The target is a peptidoglycan binding domain-containing protein from Alphaproteobacteria.

Target sequence: MQVNAGGNAIKILQRLMQNFGQNLTVDGALGPKTCKIAHELWAQAPDHTVDAYGIARRNYYYQLADRRATSRKYARRRDGGKGGWIRRAEEFISPRFQLTDMEHQQRTASWA

Starting binder: MDEEIEKALNKAYKKFRKKLKKASSSSDDDDDDDDEKIDAMMNLIEYYLQLLADILRRARRRRRRRRR

Computed backbone of the complex, before any changes:
Amino acid sequence: MQVNAGGNAIKILQRLMQNFGQNLTVDGALGPKTCKIAHELWAQAPDHTVDAYGIARRNYYYQLADRRATSRKYARRRDGGKGGWIRRAEEFISPRFQLTDMEHQQRTASWA
Amino acid sequence: MDEEIEKALNKAYKKFRKKLKKASSSSDDDDDDDDEKIDAMMNLIEYYLQLLADILRRARRRRRRRRR
């Protein structure tokens, strides 16, 4: 079963909306209902919701690399530092919520 | 919701949907690097959400100025 990469990105958004109490289907489709909910939630707390999606994106990358060893190089550099996936996700996360280098190293310590 | 704000949000949504559809249909290259495609799609969504936040922050600032 092959999952559409764009669909996964939308599902992360939809799951986040469910966590904020919204009633919608996680179908990976950016339809009118998902768009309306995004506008309403983002209107309530624009900075917080942007941070929340960035954090969810970062967690998704770590979880994917947990499952797929071939994906680890995108999340962790050869020197142990943050990979491109993590750095790009954190561009949209407020600095106080970004991982320290030690936190990142601890998160990826179980990866061979 | 202010008509002008709603118009801006709808414009951003339509522009984003076009980019999303284009990215999905143009990826028939044989490199099959789902990991890079996942990141590109996440970036696209993140820029859309940032655009929403920018529009809505400006709308909140205008409301505050009118109340003073």

Every structure and binding effect described here is computed, not measured.

Is a candidate with E46->L and L49->V better, worse or tied with the starting binder?

Prediction: Worse. In the binder's second helix, E46 rests against target Y53 and F92, and L49 against target W42 and Y53. The candidate has no reliable pose, so its contacts are unknown. Shorter valine may reach those rings poorly.

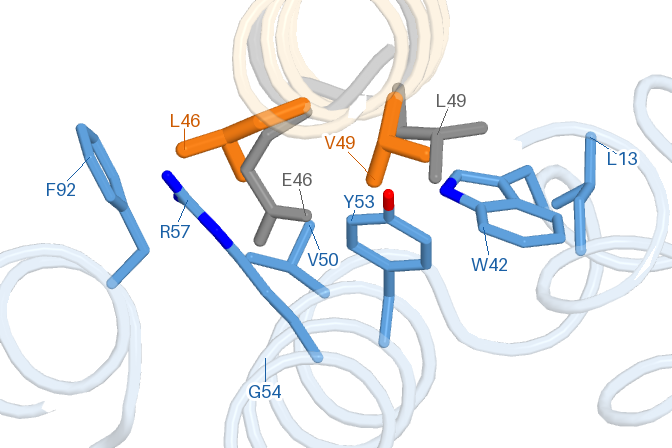
E46->L and L49->V near target W42, Y53 and F92, with old side chains gray, new ones orange and target residues blue. Each close-up shows one of several predicted models, with close polar atoms joined by dashes; some don't hold up in repeat predictions, and the text doesn't count them.

Do N43->D, L49->V and R57->V leave binding unchanged?

Prediction: No, binding goes down. Binder N43 hydrogen-bonds to target R57, while the binder's own R57 forms a salt bridge with target D47, which valine cannot do. The pose becomes uncertain, and L49->V recurs without being isolated.

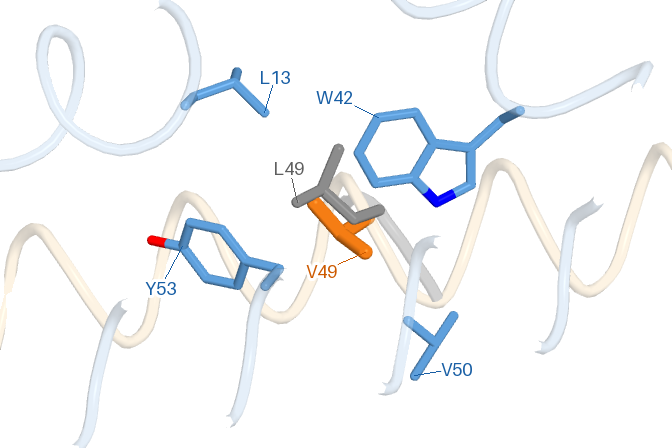
L49->V beside target L13, W42, V50 and Y53.

If the starting binder acquires F16->W, I38->V, Y47->F and Y48->F, which way does binding move?

Prediction: Downward, most likely. Binder F16 leans on target L30, I38 meets target A5, and Y47 grazes target F92. Binder Y48 hydrogen-bonds to target H39, and phenylalanine lacks its hydroxyl. Without a dependable pose, that is only one possible cause.

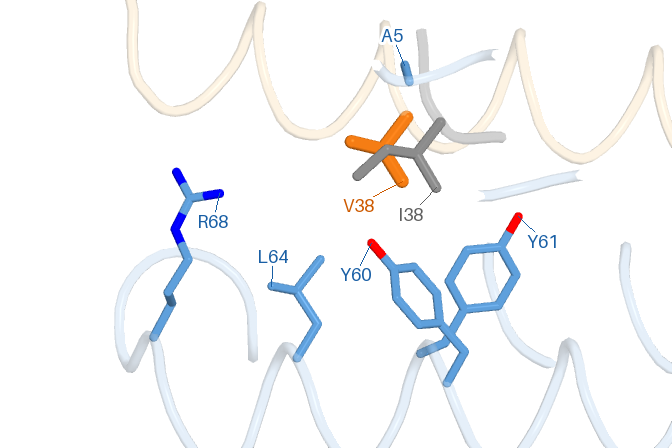
I38->V near target A5, Y60 and Y61.

Could I45->R and R60->K strengthen binding?

Prediction: No, they likely reduce it, and no clear pose emerges. Binder R60 only brushes the target around A43, but I45 nestles against target A9, I10 and Y53. A long, charged arginine plausibly suits that nonpolar patch badly.

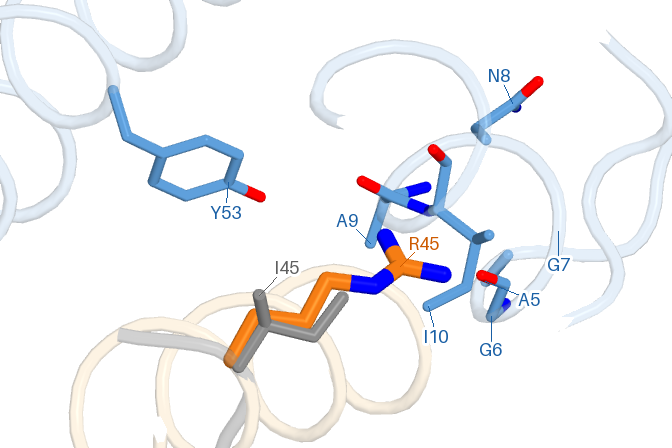
I45->R, laid onto the earlier design's pose, near target A9, I10 and Y53.

How do D35->N, D39->F and L56->A change binding?

Prediction: They boost it, and this candidate becomes the current lead. Binder N35 gives up the salt bridge to target R68 but keeps the hydrogen bond to S71 and the packing against Y74 and W85. Binder F39 still lies against target W85 and R88, losing salt bridges to R57 and R88 and a hydrogen bond to Y61.

Smaller A56 keeps target A43 and releases W42, which binder L52 now touches, while binder Q50 reaches target V50. The helix may seat better, though the contacts do not clearly explain the gain.

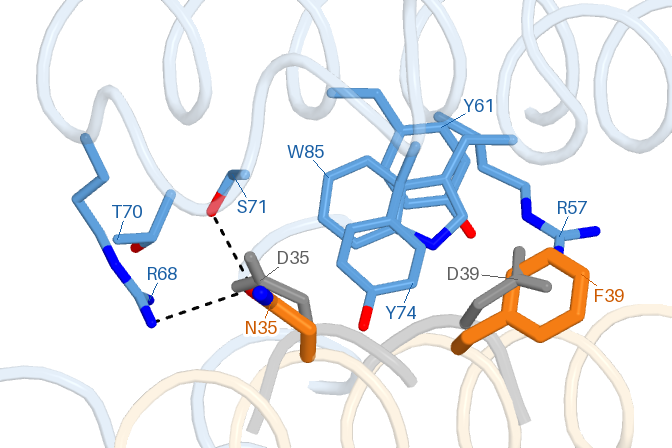
D35->N and D39->F near target R57, R68, S71 and W85.

Against the current lead, is a candidate with I5->K and A53->F better, worse or tied?

Prediction: Much worse, with no trustworthy pose. Binder I5, in the first helix, touches target H39, and A53 sits against target P46. A phenyl ring may not fit where a methyl group does.

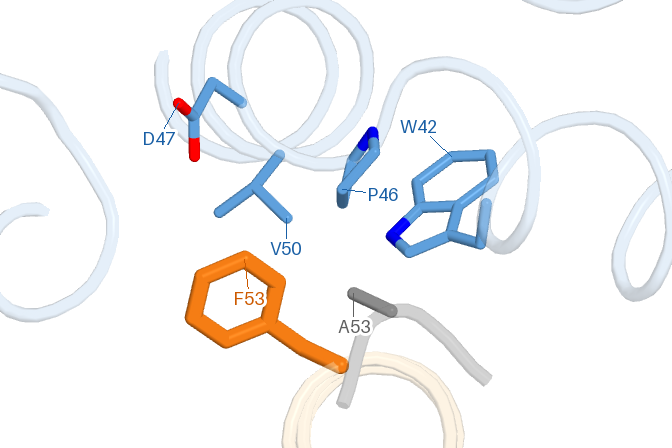
A53->F near target W42, P46 and D47.

Do L20->F and R60->H leave binding unchanged?

Prediction: No, binding goes up, and both mutations enter the current lead. Binder L20 has no lasting target contact, whereas F20 reaches from the first helix to target G6, I10 and L30, apparently covering more nonpolar surface. Binder H60 keeps arginine's hydrogen bond to the target A43 backbone, drops the one to Q44 and adds packing against P46. Either mutation could be responsible.

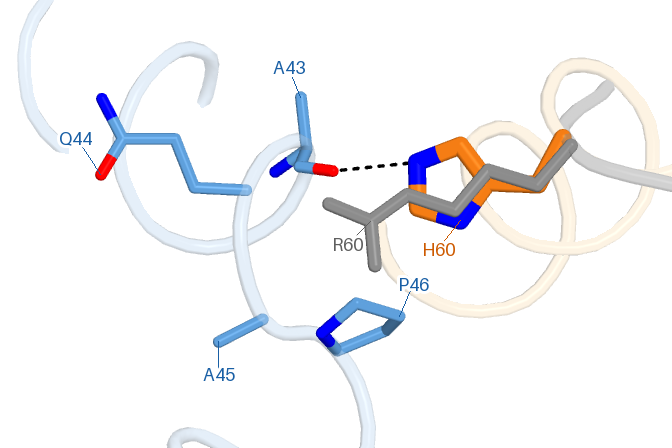
R60->H beside target A43, Q44 and P46.

If the current lead acquires E46->R and A53->E, which way does binding move?

Prediction: Steeply downward, most likely, and the pose is unresolved. Arginine would replace glutamate against target Y53 and F92, near the like charges of target R57 and R88. Glutamate at binder position 53 would bring bulk and charge against target P46.

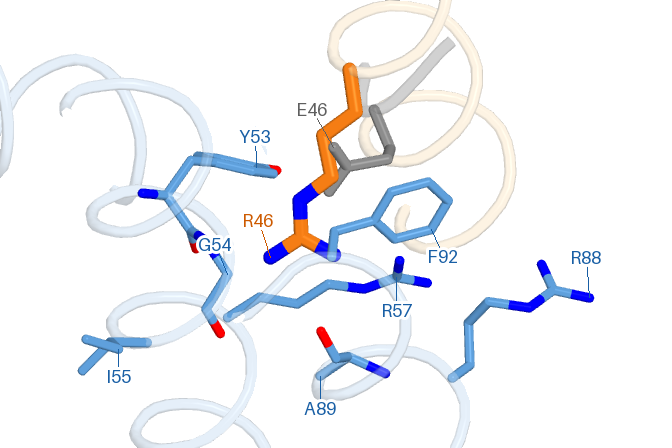
E46->R, laid onto the earlier design's pose, near target Y53, R57, R88 and F92.

Could I38->E, M41->L, E46->I and L49->M strengthen binding?

Prediction: No, they likely reduce it. Binder E38 gains hydrogen bonds to target N8 and Y60 but loses isoleucine's packing against A5, A9 and W85. L41 keeps target G6 and loses A5, I46 retains target Y53 and F92, and M49 trades target L13 for V50. Binder N35 also loses its hydrogen bonds to target T70 and S71. The new polar contacts apparently do not repay these losses.

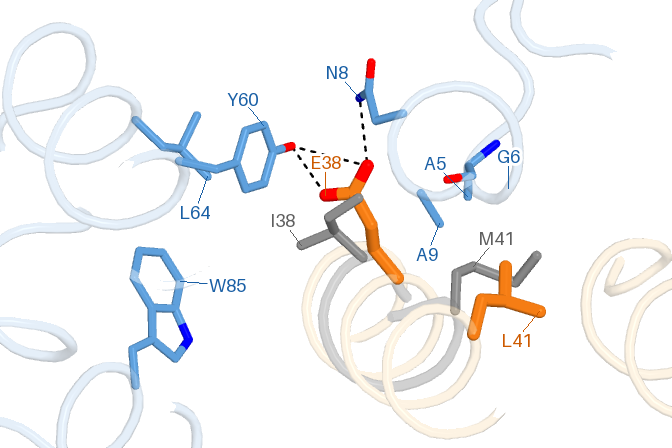
I38->E and M41->L near target A5, G6, N8 and Y60.

How do D29->Q and H60->Q change binding?

Prediction: They erode it. Binder position 29, in a loop, has no stable target contact either way. Q60 merely skims target A43 and P46, losing histidine's hydrogen bond and packing, so it is the likelier cause.

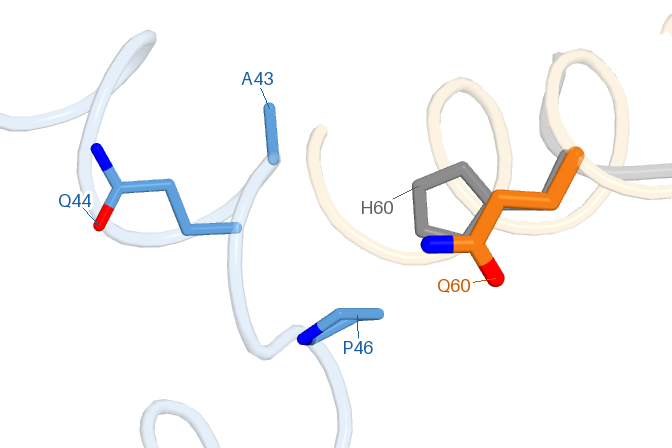
H60->Q beside target A43, Q44 and P46.

Is a candidate with D34->E, F39->D, M42->L and E46->A better, worse or tied?

Prediction: Better, and it becomes the current lead. Binder E34 exchanges a hydrogen bond to the target V3 backbone for a salt bridge with R68. Restored D39 regains salt bridges to target R57 and R88 and the hydrogen bond to Y61, so the earlier gain need not have come from phenylalanine.

Binder L42 keeps methionine's contacts with target A9, I12, R57, Y60 and Y61, and A46 still meets target Y53 and F92. Pairing acids with arginines is a plausible benefit, but no mutation is tested alone.

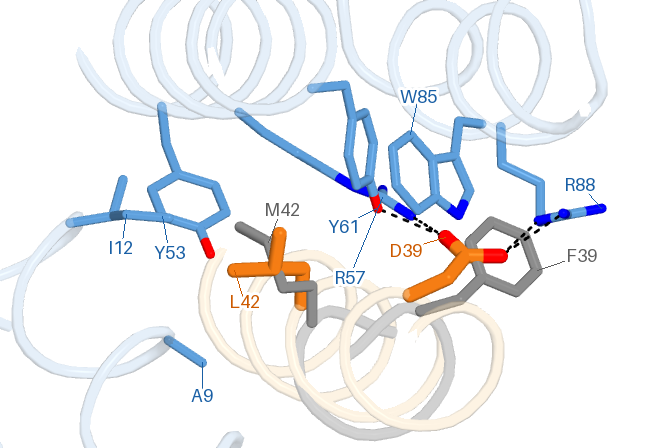
M42->L and F39->D near target I12, R57, Y61 and R88.

Do N35->Y, K37->V, I45->F and A53->M leave binding unchanged?

Prediction: No, binding drops sharply and no convincing pose remains. Binder N35 hydrogen-bonds to target T70, S71 and W85, and K37 rests on target A5. Tyrosine may crowd the N35 site, as may F45 beside target A9 and M53 beside target P46.

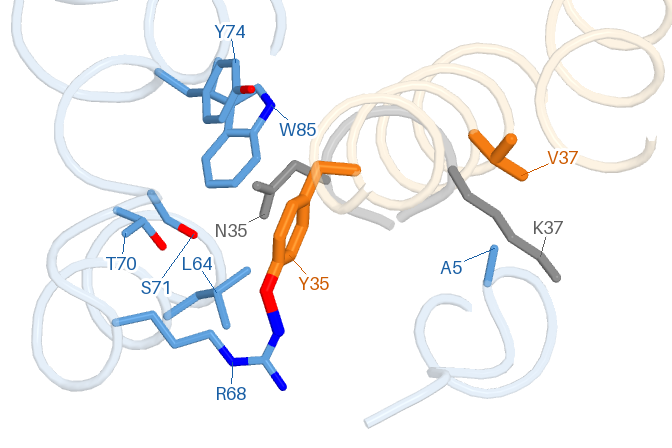
N35->Y and K37->V near target A5, T70, S71 and W85.

If the current lead acquires D32->H, E36->S and L49->F, which way does binding move?

Prediction: Far downward, most likely. H32 loses aspartate's salt bridge to target K73 and hydrogen bond to Y74, and S36 hardly reaches Y74, which glutamate lies against. F49 keeps target L13, W42 and Y53 and adds a backbone hydrogen bond to W42. The contacts point toward the lost acids, though strain from the larger ring remains possible.

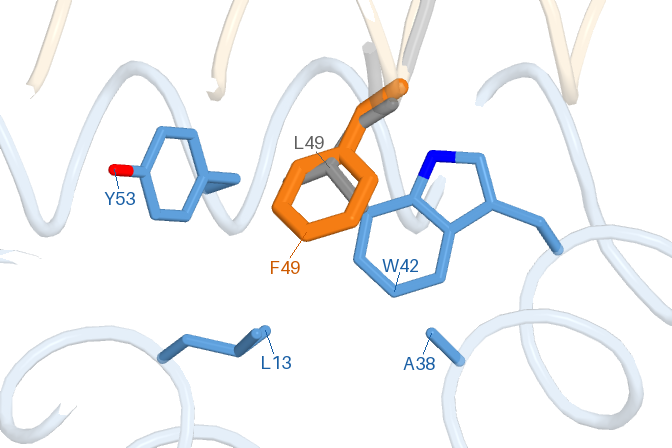
L49->F among target L13, A38, W42 and Y53.

Could N35->R, L49->I and L52->Y strengthen binding?

Prediction: No, they likely reduce it greatly, leaving the pose in doubt. Arginine would put positive charge near target R68. Isoleucine reshapes the side chain facing target L13, W42 and Y53, and tyrosine adds bulk where binder L52 fits against target A38, H39 and W42.

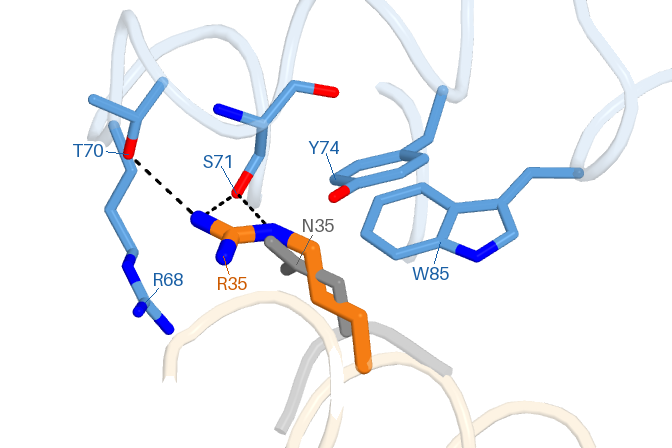
N35->R near target R68, S71, Y74 and W85.

How do D32->Y, N35->V and L42->E change binding?

Prediction: They erode it severely, and the candidate cannot be placed reliably. Tyrosine cannot form the salt bridge to target K73, valine lacks asparagine's hydrogen-bonding amide, and glutamate would push charge against nonpolar target A9 and I12.

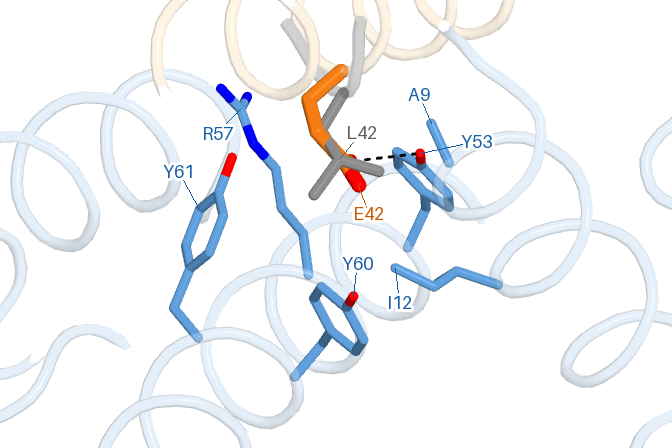
L42->E among target A9, I12, R57, Y60 and Y61.

Is a candidate with I5->A and Y13->E better, worse or tied?

Prediction: Better, and both mutations are kept. Binder position 5 has no persistent target contact before or after. E13 retains tyrosine's contact with target C35 and adds H39, while binder R17 gains hydrogen bonds to the backbone of target L30 and G31. Removing the ring may let R17 approach.

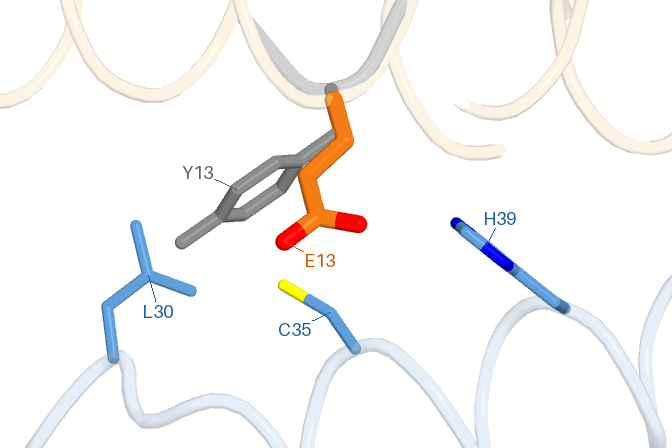
Y13->E near target L30, C35 and H39.

This candidate is the overall best, with a confidently modelled interface and far better predicted binding than the start.

Final binder: MDEEAEKALNKAEKKFRKKFKKASSSSDDDDDDENEKIDAMLNLIAYYLQLLADIARRAHRRRRRRRR

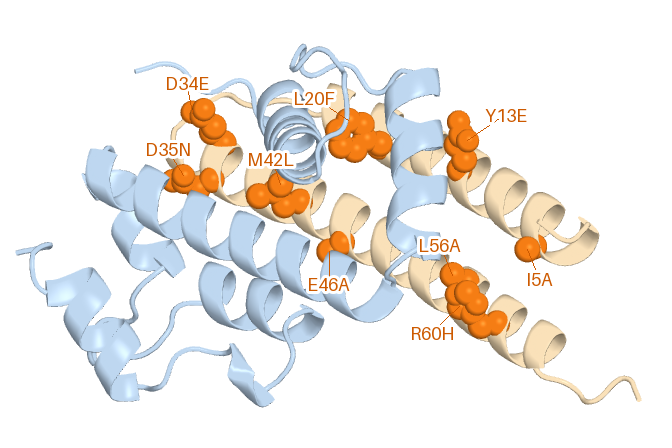
The whole final complex, with the target pale blue, the binder pale orange and side chains that differ from the start as orange spheres.

What does this target want? The predictions favor a long helix with a nonpolar face: binder I38, L42, I45, L49 and L52 against the target surface that includes A9, Y60, Y53 and W42, with small alanines at 46, 53 and 56. At one end they favor binder acids D32, E34 and D39 facing target K73, R68, R57 and R88, with compact, polar N35 beside target S71. At the other, binder H60 meets the target A43 backbone. From the first helix, F20 and R17 engage the target around L30.

They disfavor candidates with charge at binder positions 38, 42 or 45, anything larger than alanine at 53, or replacements for D32, N35 or L49. Because mutations always come in groups, these preferences are inferences rather than separately established effects.